User: What surface does this nanobody cover on its target, a polyketide cyclase from unclassified Bacillota?

Target: MKYICESWIDCDRDTVIKLYTDFSLYSRWQPNFASVERFAGEDFQPGFHGVLNFHGDNKVRMEMFVEENHLPDHISCVYQVADVWNRCIDNFEEVDGRTHWLMDVEFRFKEDMTVHGELFQQATQKGMDMFRDFVMESLESPR

Starting nanobody: DVQLVESGGGLVQPGGSLRLSCAASESLSSSYIMAWYRQGPGEQRELVAVIFLTGGTFYADSVKGRFTISRDNAKNMVYLLMSNLRPEDTAVYYCNRNPNAPWGQGTQVTVSS

In silico complex, binder last:
Amino acid sequence: MKYICESWIDCDRDTVIKLYTDFSLYSRWQPNFASVERFAGEDFQPGFHGVLNFHGDNKVRMEMFVEENHLPDHISCVYQVADVWNRCIDNFEEVDGRTHWLMDVEFRFKEDMTVHGELFQQATQKGMDMFRDFVMESLESPR
Amino acid sequence: DVQLVESGGGLVQPGGSLRLSCAASESLSSSYIMAWYRQGPGEQRELVAVIFLTGGTFYADSVKGRFTISRDNAKNMVYLLMSNLRPEDTAVYYCNRNPNAPWGQGTQVTVSS
Repeated sequence: MKYICESWIDCDRDTVIKLYTDFSLYSRWQPNFASVERFAGEDFQPGFHGVLNFHGDNKVRMEMFVEENHLPDHISCVYQVADVWNRCIDNFEEVDGRTHWLMDVEFRFKEDMTVHGELFQQATQKGMDMFRDFVMESLESPR
Repeated sequence: DVQLVESGGGLVQPGGSLRLSCAASESLSSSYIMAWYRQGPGEQRELVAVIFLTGGTFYADSVKGRFTISRDNAKNMVYLLMSNLRPEDTAVYYCNRNPNAPWGQGTQVTVSS
């Protein structure tokens, strides 16, 4: 299952990327984010292997791998939870001092889940909207 | 195959509340999505609410703000808390992971004065 989501952020690309690639900020925009466990590699660099822990009503452990880093243009990450494989390729373009963020998303399931494609796309867009809102709040109230 | 058993339906007055339960025969930790559906008299089965393994939720516009889906993966349970019930909520309610999987018997909810 594949789809594209996009967002415009009223912020320069370098600042957006700096905020997006900082695990210490994840609790400020990712609901229920608790911690990152680091097993191999450097944060957001190819060869990174870690686990993102989320402690909502249920505890969730999401494996994260970085495939490629060609920032500021794009970064490719793979996430795994409950036998679900998810690749996100984040593309960033700066246009007139604003950031165009395009996420190329692929999911692989044990069973065909394409009937739910709209739901997955909406969930991805909601996550992107939460990050955009976090960036805008950070600019209004620096520190 | 995971077997799903719905319960908690019944007769309730308008404005009332019910909690539906869905018991799974196997672990839900491999089920990325669980959902509630309903089928009213003479109608097609419609999606009501979805919960992702990661905690994200989705609701049909007709129930948004009144219904709450939750899951307890340790107990292999999915719930639908229905509040401020209306006559148009009258239906057989089903839980499932997708519409192509086998359906359970469902649980009847009837909202009537």

Model: It covers a hydrophobic patch formed by the target's strand residues Val81, Val84 and Phe107 and helix residues Leu119, Phe120 and Ala123, bordered by loops carrying Asn58, Glu111 and His116. All structures and outcomes here are computed predictions, untested by experiment. Numbering is sequential along each chain, with no antibody scheme.

User: With the starting design as the reference, what does Ser29Thr do?

Model: Ser29, in the binder's CDR1, only grazes target Ala82. The variant performs about level with the reference in silico and is not kept. Threonine grazes the same residue, so its extra methyl seems to add little.

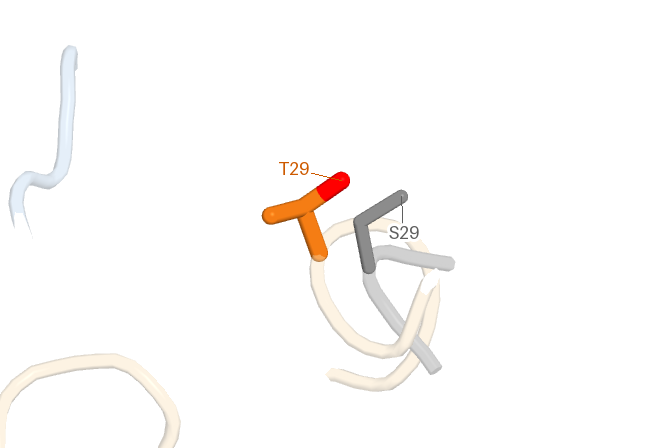
Ser29Thr, with the old side chain gray and the new one orange; target residues, blue in close-ups, are too distant to appear here. In every panel, a dashed line is a polar contact in that particular model; the text counts only contacts that most of the models share.

User: What about Tyr32Leu/Thr54Gly?

Model: Tyr32 in CDR1 rests against target Val81, Val84, Phe107 and Phe120, while Thr54 in CDR2 brushes target Val60 and Met62. The pair underperforms badly in silico, with no reliable placement on the target. Losing the ring may empty the patch, and glycine may loosen CDR2, but the effects cannot be separated.

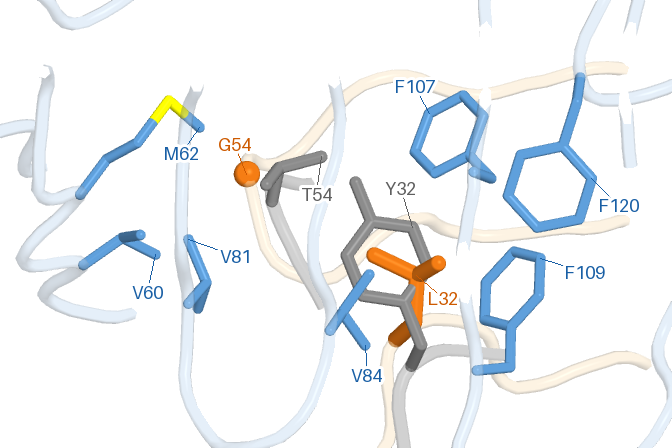
Tyr32Leu/Thr54Gly with target Val60, Met62, Val81, Val84, Phe107 and Phe120.

User: And Ile33Phe/Leu53Phe?

Model: Ile33 in CDR1 contacts target Met113, His116 and Phe120; Leu53 in CDR2 skims target Val60, Val81 and Ala82. In silico, this variant underperforms by a wide margin. Its position is uncertain, so crowding by one or both rings is only a guess.

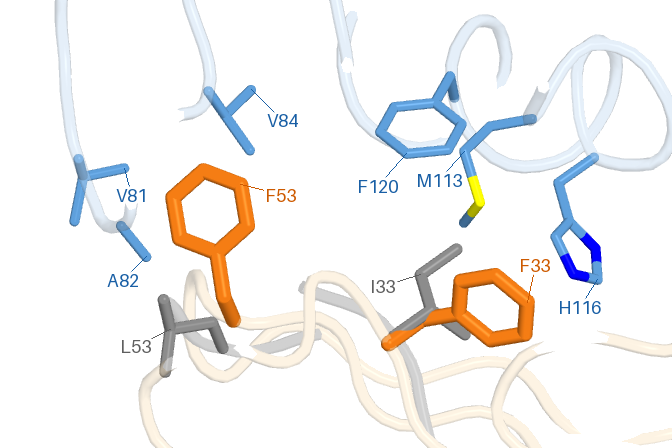
Ile33Phe/Leu53Phe laid onto the reference pose, near target Val81, Met113, His116 and Phe120.

User: How does Asn98Tyr fare?

Model: Asn98 in CDR3 hydrogen-bonds to target Glu111. Tyrosine greatly underperforms it in silico. No dependable complex emerges, perhaps because a large, rigid ring fits poorly against this target loop.

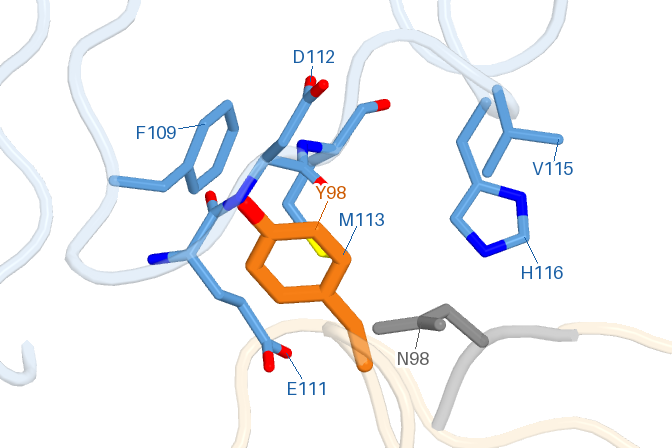
Asn98Tyr overlaid on the reference pose, beside target Glu111, Asp112, Met113 and His116.

User: What happens with Phe52Val?

Model: Phe52 in CDR2 lies on the target helix at Leu119, Phe120 and Ala123. The variant underperforms severely in silico and cannot be placed with confidence. Valine is hydrophobic too, but probably too short to span the surface the ring covers.

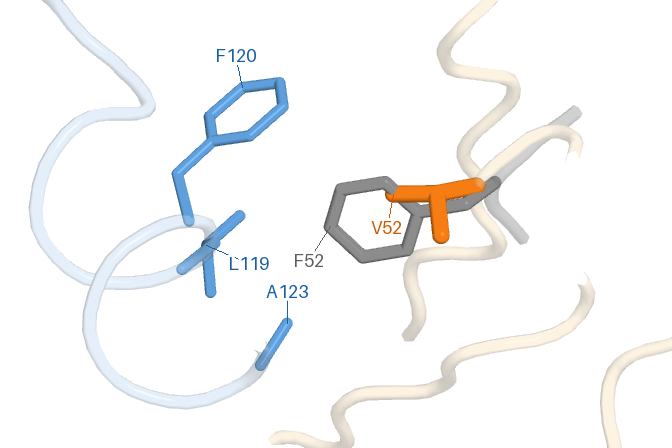
Phe52Val with target Leu119, Phe120 and Ala123.

User: What about Thr54Asp/Arg97Leu?

Model: Binder Thr54 lightly contacts target Val60 and Met62. Arg97 in CDR3 forms a salt bridge with target Glu111 and a backbone hydrogen bond to target His116. Together the mutations underperform heavily in silico, leaving the binding mode unresolved. Leucine cannot form the salt bridge, and aspartate brings charge near hydrophobic residues; either could be responsible.

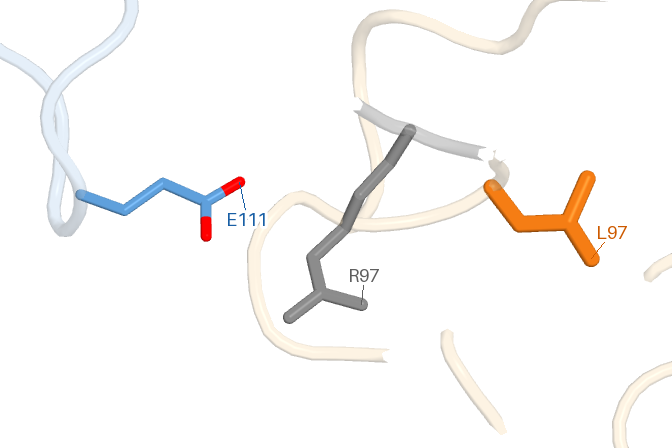
Arg97Leu placed on the reference pose, with target Glu111.

User: And Gly56Ile?

Model: Gly56 in CDR2 has no consistent contact with the target. This variant strongly outperforms the reference in silico and replaces it. Isoleucine settles against target Ala123 and Lys126, and binder Leu53 now packs against target Val60. Binder Ile33 leaves target Met113, and framework Arg71 and Asn73 lose their backbone hydrogen bonds to target Asn58. Covering the alanine and the lysine's hydrocarbon stem likely outweighs those losses.

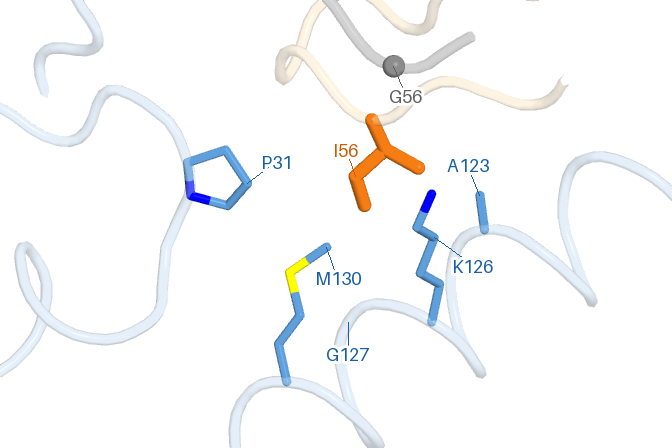
Gly56Ile with target Pro31, Ala123, Lys126, Gly127 and Met130.

User: What does Ile56Ser do from there?

Model: Binder Ile56 sits against target Ala123 and Lys126. Serine underperforms it in silico, so isoleucine stays. The new residue finds no lasting partner, and the contacts elsewhere revert to their earlier pattern. This supports the idea that the helix favors a sizable nonpolar side chain here.

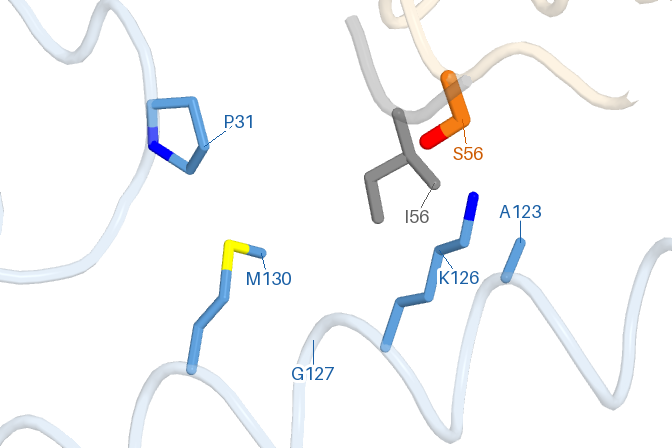
Ile56Ser with target Pro31, Ala123, Lys126, Gly127 and Met130.

User: How about Phe52Leu/Thr54Asn/Arg97Asp?

Model: Binder Phe52 covers target Leu119, Phe120 and Ala123; Thr54 now grazes target Pro31, Asn32 and Met62; and Arg97 engages target Glu111 and His116. The combination underperforms drastically in silico, with no trustworthy arrangement. Removing the ring and facing a glutamate with another negative charge are both plausible causes, though neither is isolated.

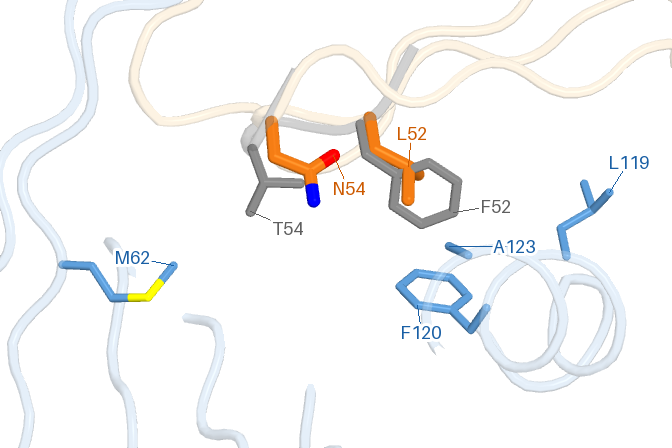
Phe52Leu/Thr54Asn with target Met62, Leu119, Phe120 and Ala123.

User: And Asn98Ser?

Model: In this reference, binder Asn98 hydrogen-bonds to the backbone of target Asp112. The variant underperforms in silico. Serine merely brushes target Glu111, Asp112 and Met113, and binder Arg97 loses its backbone bond to target His116, although the earlier contacts with target Met113 and Asn58 return. Serine may be too short to brace CDR3 against the loop.

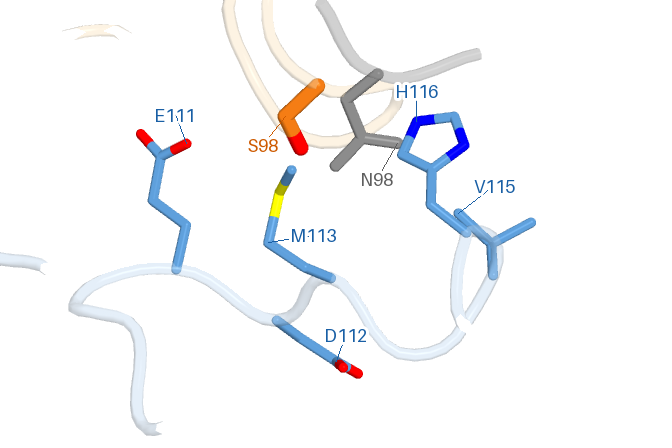
Asn98Ser with target Glu111, Asp112, Met113, Val115 and His116.

User: What comes of Ser29Tyr/Tyr32Met/Asn98Lys?

Model: Binder Ser29 has no stable contact, Tyr32 covers target Val81, Val84, Phe107 and Phe120, and Asn98 bonds to target Asp112. In silico, the trio underperforms the reference. Tyr29 skims target Lys59 and Ala82, while Met32 keeps only target Val84 and Phe120. Lys98 forms a salt bridge with target Glu111, as binder Arg97 loses its own and its bond to target His116. The framework's backbone bonds to target Asn58 return, but thinner hydrophobic coverage may cost more.

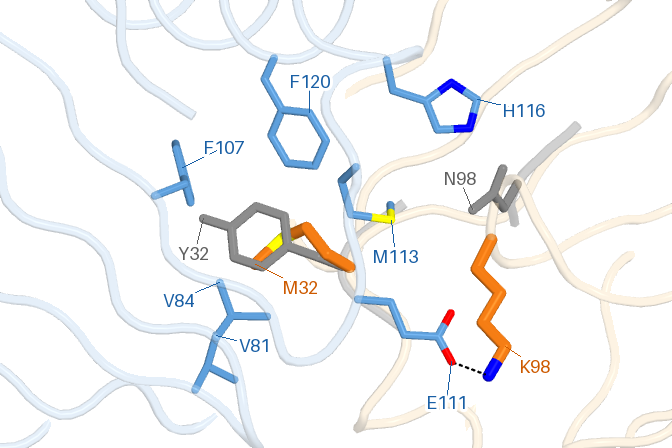
Tyr32Met/Asn98Lys with target Val81, Val84, Phe107, Glu111 and Phe120.

User: What about Ile33Leu/Asn98Leu?

Model: Binder Ile33 leans on target His116, and Asn98 bonds to the backbone of target Asp112. The variant roughly matches the reference in silico and is not carried forward. Both leucines contact target His116, Leu33 also reaches target Phe120, and binder Pro99 meets target Met113. Meanwhile, binder Arg97 loses its polar links and Tyr32 leaves target Val81. New packing, along with new contacts at target Asn58, may offset the losses.

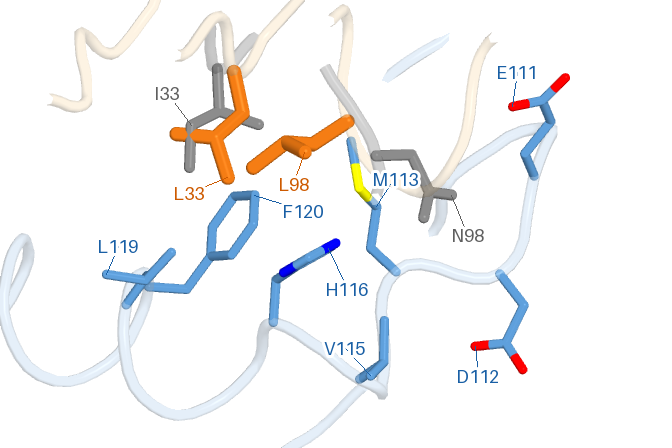
Ile33Leu/Asn98Leu with target Glu111, Asp112, Met113, His116 and Phe120.

User: And Ser29Thr/Thr54Leu?

Model: Binder Ser29 lacks a regular partner, and Thr54 only skirts target Pro31, Asn32 and Met62. This pair outperforms the reference in silico, and both mutations carry forward. Leu54 nestles against the target's Phe54 and Met62 and makes a backbone hydrogen bond to target Asn32. Thr29 just grazes target Val81, and binder Asn98 gains contact with target Met113. Leucine's hydrophobic packing is the likelier cause, since Ser29Thr alone is neutral in the starting design, but Thr54Leu is not tested alone.

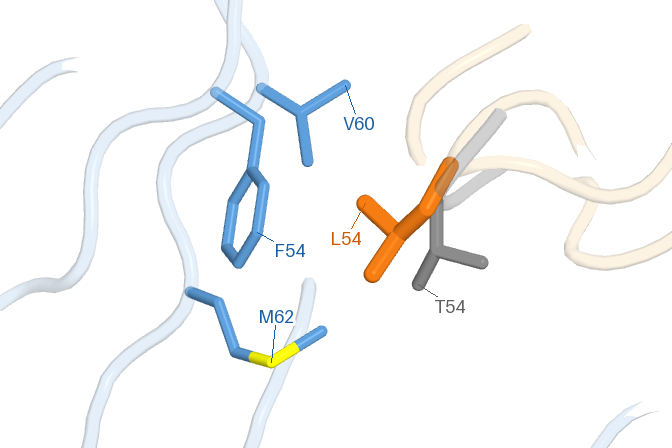
Thr54Leu with target Phe54, Val60 and Met62.

User: How does Ser30Asp/Leu54Glu do?

Model: Ser30 in CDR1 brushes target Ala82 and Val84, while binder Leu54 engages target Asn32, Phe54 and Met62. The variant underperforms sharply in silico. Asp30 lands near the like charge of target Asp83. Glu54 retains target Asn32 and Phe54 but loses Met62, and the binder's Ile33 and Ile56 slip off target Phe120 and Lys126, respectively. Repulsion and a charge against a nonpolar surface could both contribute.

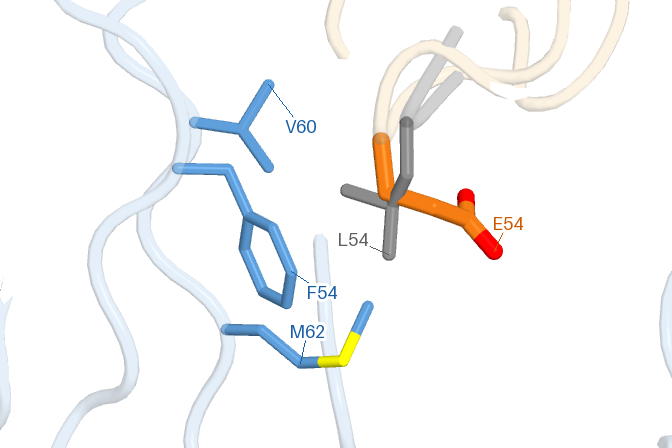
Leu54Glu with target Phe54, Val60 and Met62.

User: What about Leu28Ile/Ser31Trp/Arg97Lys?

Model: Leu28 and Ser31 in CDR1 make no sustained target contact; binder Arg97 has its salt bridge to target Glu111 and backbone bond to His116. In silico, the variant outperforms the reference and takes its place, with all three mutations. Lys97 preserves both interactions, while Ile28 and Trp31 still have no consistent partner. The contacts do not explain the gain.

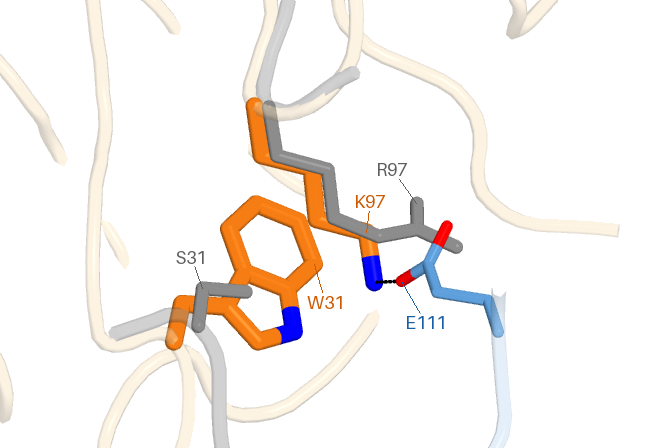
Ser31Trp/Arg97Lys with target Glu111.

User: And Trp31Phe/Leu54Thr/Ile56Ser?

Model: Binder Trp31 has no firm contact, Leu54 engages target Asn32, Phe54 and Met62, and Ile56 lies on target Ala123 and Lys126. This set underperforms by a large margin in silico. Phe31, Thr54 and Ser56 merely graze target Ala82, Asn32 and Lys126, respectively. Among other shifts, binder Thr57 loses a backbone bond to target Lys126, while binder Tyr37 gains a hydrogen bond to target His116. Stripping two hydrophobic side chains from CDR2 probably explains much of the drop.

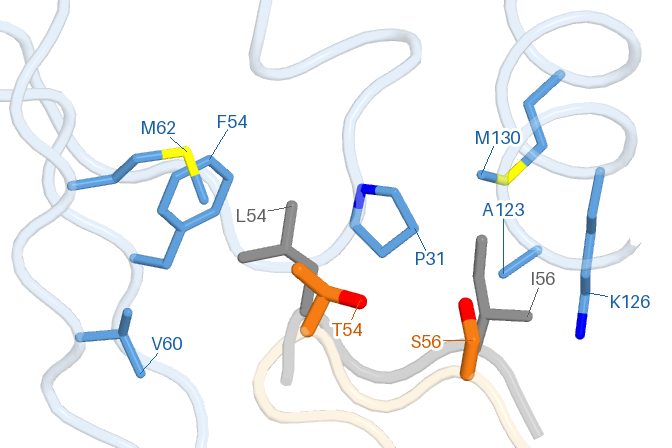
Leu54Thr/Ile56Ser with target Phe54, Met62, Ala123 and Lys126.

User: What does Leu53Pro do?

Model: Binder Leu53 packs against target Val60 and Val81. Proline greatly underperforms it in silico. It only skims target Val60, neighboring Leu54 loses its backbone bond to target Asn32, and binder Ile33 trades target Leu119 for Met113. Proline likely both removes packing and distorts the CDR2 backbone.

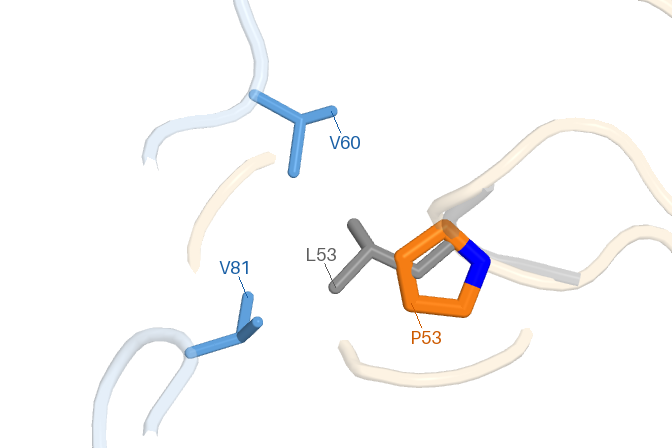
Leu53Pro with target Val60 and Val81.

User: Which design is best overall, and what does this target want?

Model: The best carries Leu28Ile/Ser29Thr/Ser31Trp/Thr54Leu/Gly56Ile/Arg97Lys. It far outperforms the start in silico, with a confidently predicted interface.

Its sequence: DVQLVESGGGLVQPGGSLRLSCAASESITSWYIMAWYRQGPGEQRELVAVIFLLGITFYADSVKGRFTISRDNAKNMVYLLMSNLRPEDTAVYYCNKNPNAPWGQGTQVTVSS

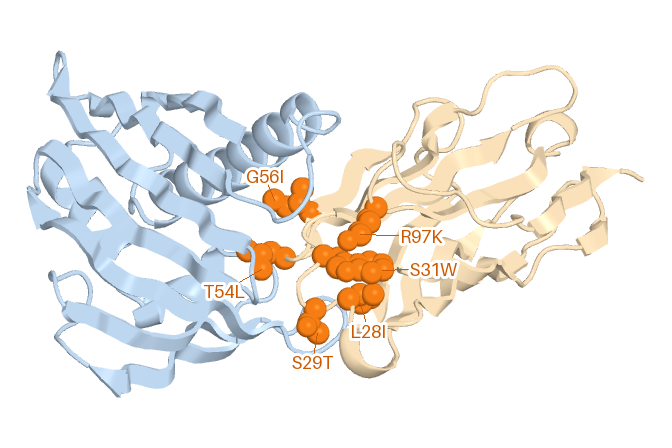
The whole final complex, with the target pale blue, the binder pale orange and side chains that differ from the start as orange spheres.

The predictions favor a hydrophobic CDR2. The binder's aromatic Phe52 and aliphatic Ile56 cover the target helix, supported by Val50 and Phe58, while its Leu53 and Leu54 cover the strands. In CDR1, Tyr32 spans the valine and phenylalanine patch, with an aliphatic residue beside it at 33.

At the polar edge, they favor a positive residue at binder position 97, facing target Glu111, and asparagine at 98, although leucine there is tolerated alongside Ile33Leu. They disfavor small side chains at binder positions 52 and 56, proline at 53, and serine or tyrosine at 98. Acidic residues at 30, 54 and 97, replacements for Tyr32, and phenylalanines at 33 and 53 also look unfavorable, though that evidence comes only from combined mutations.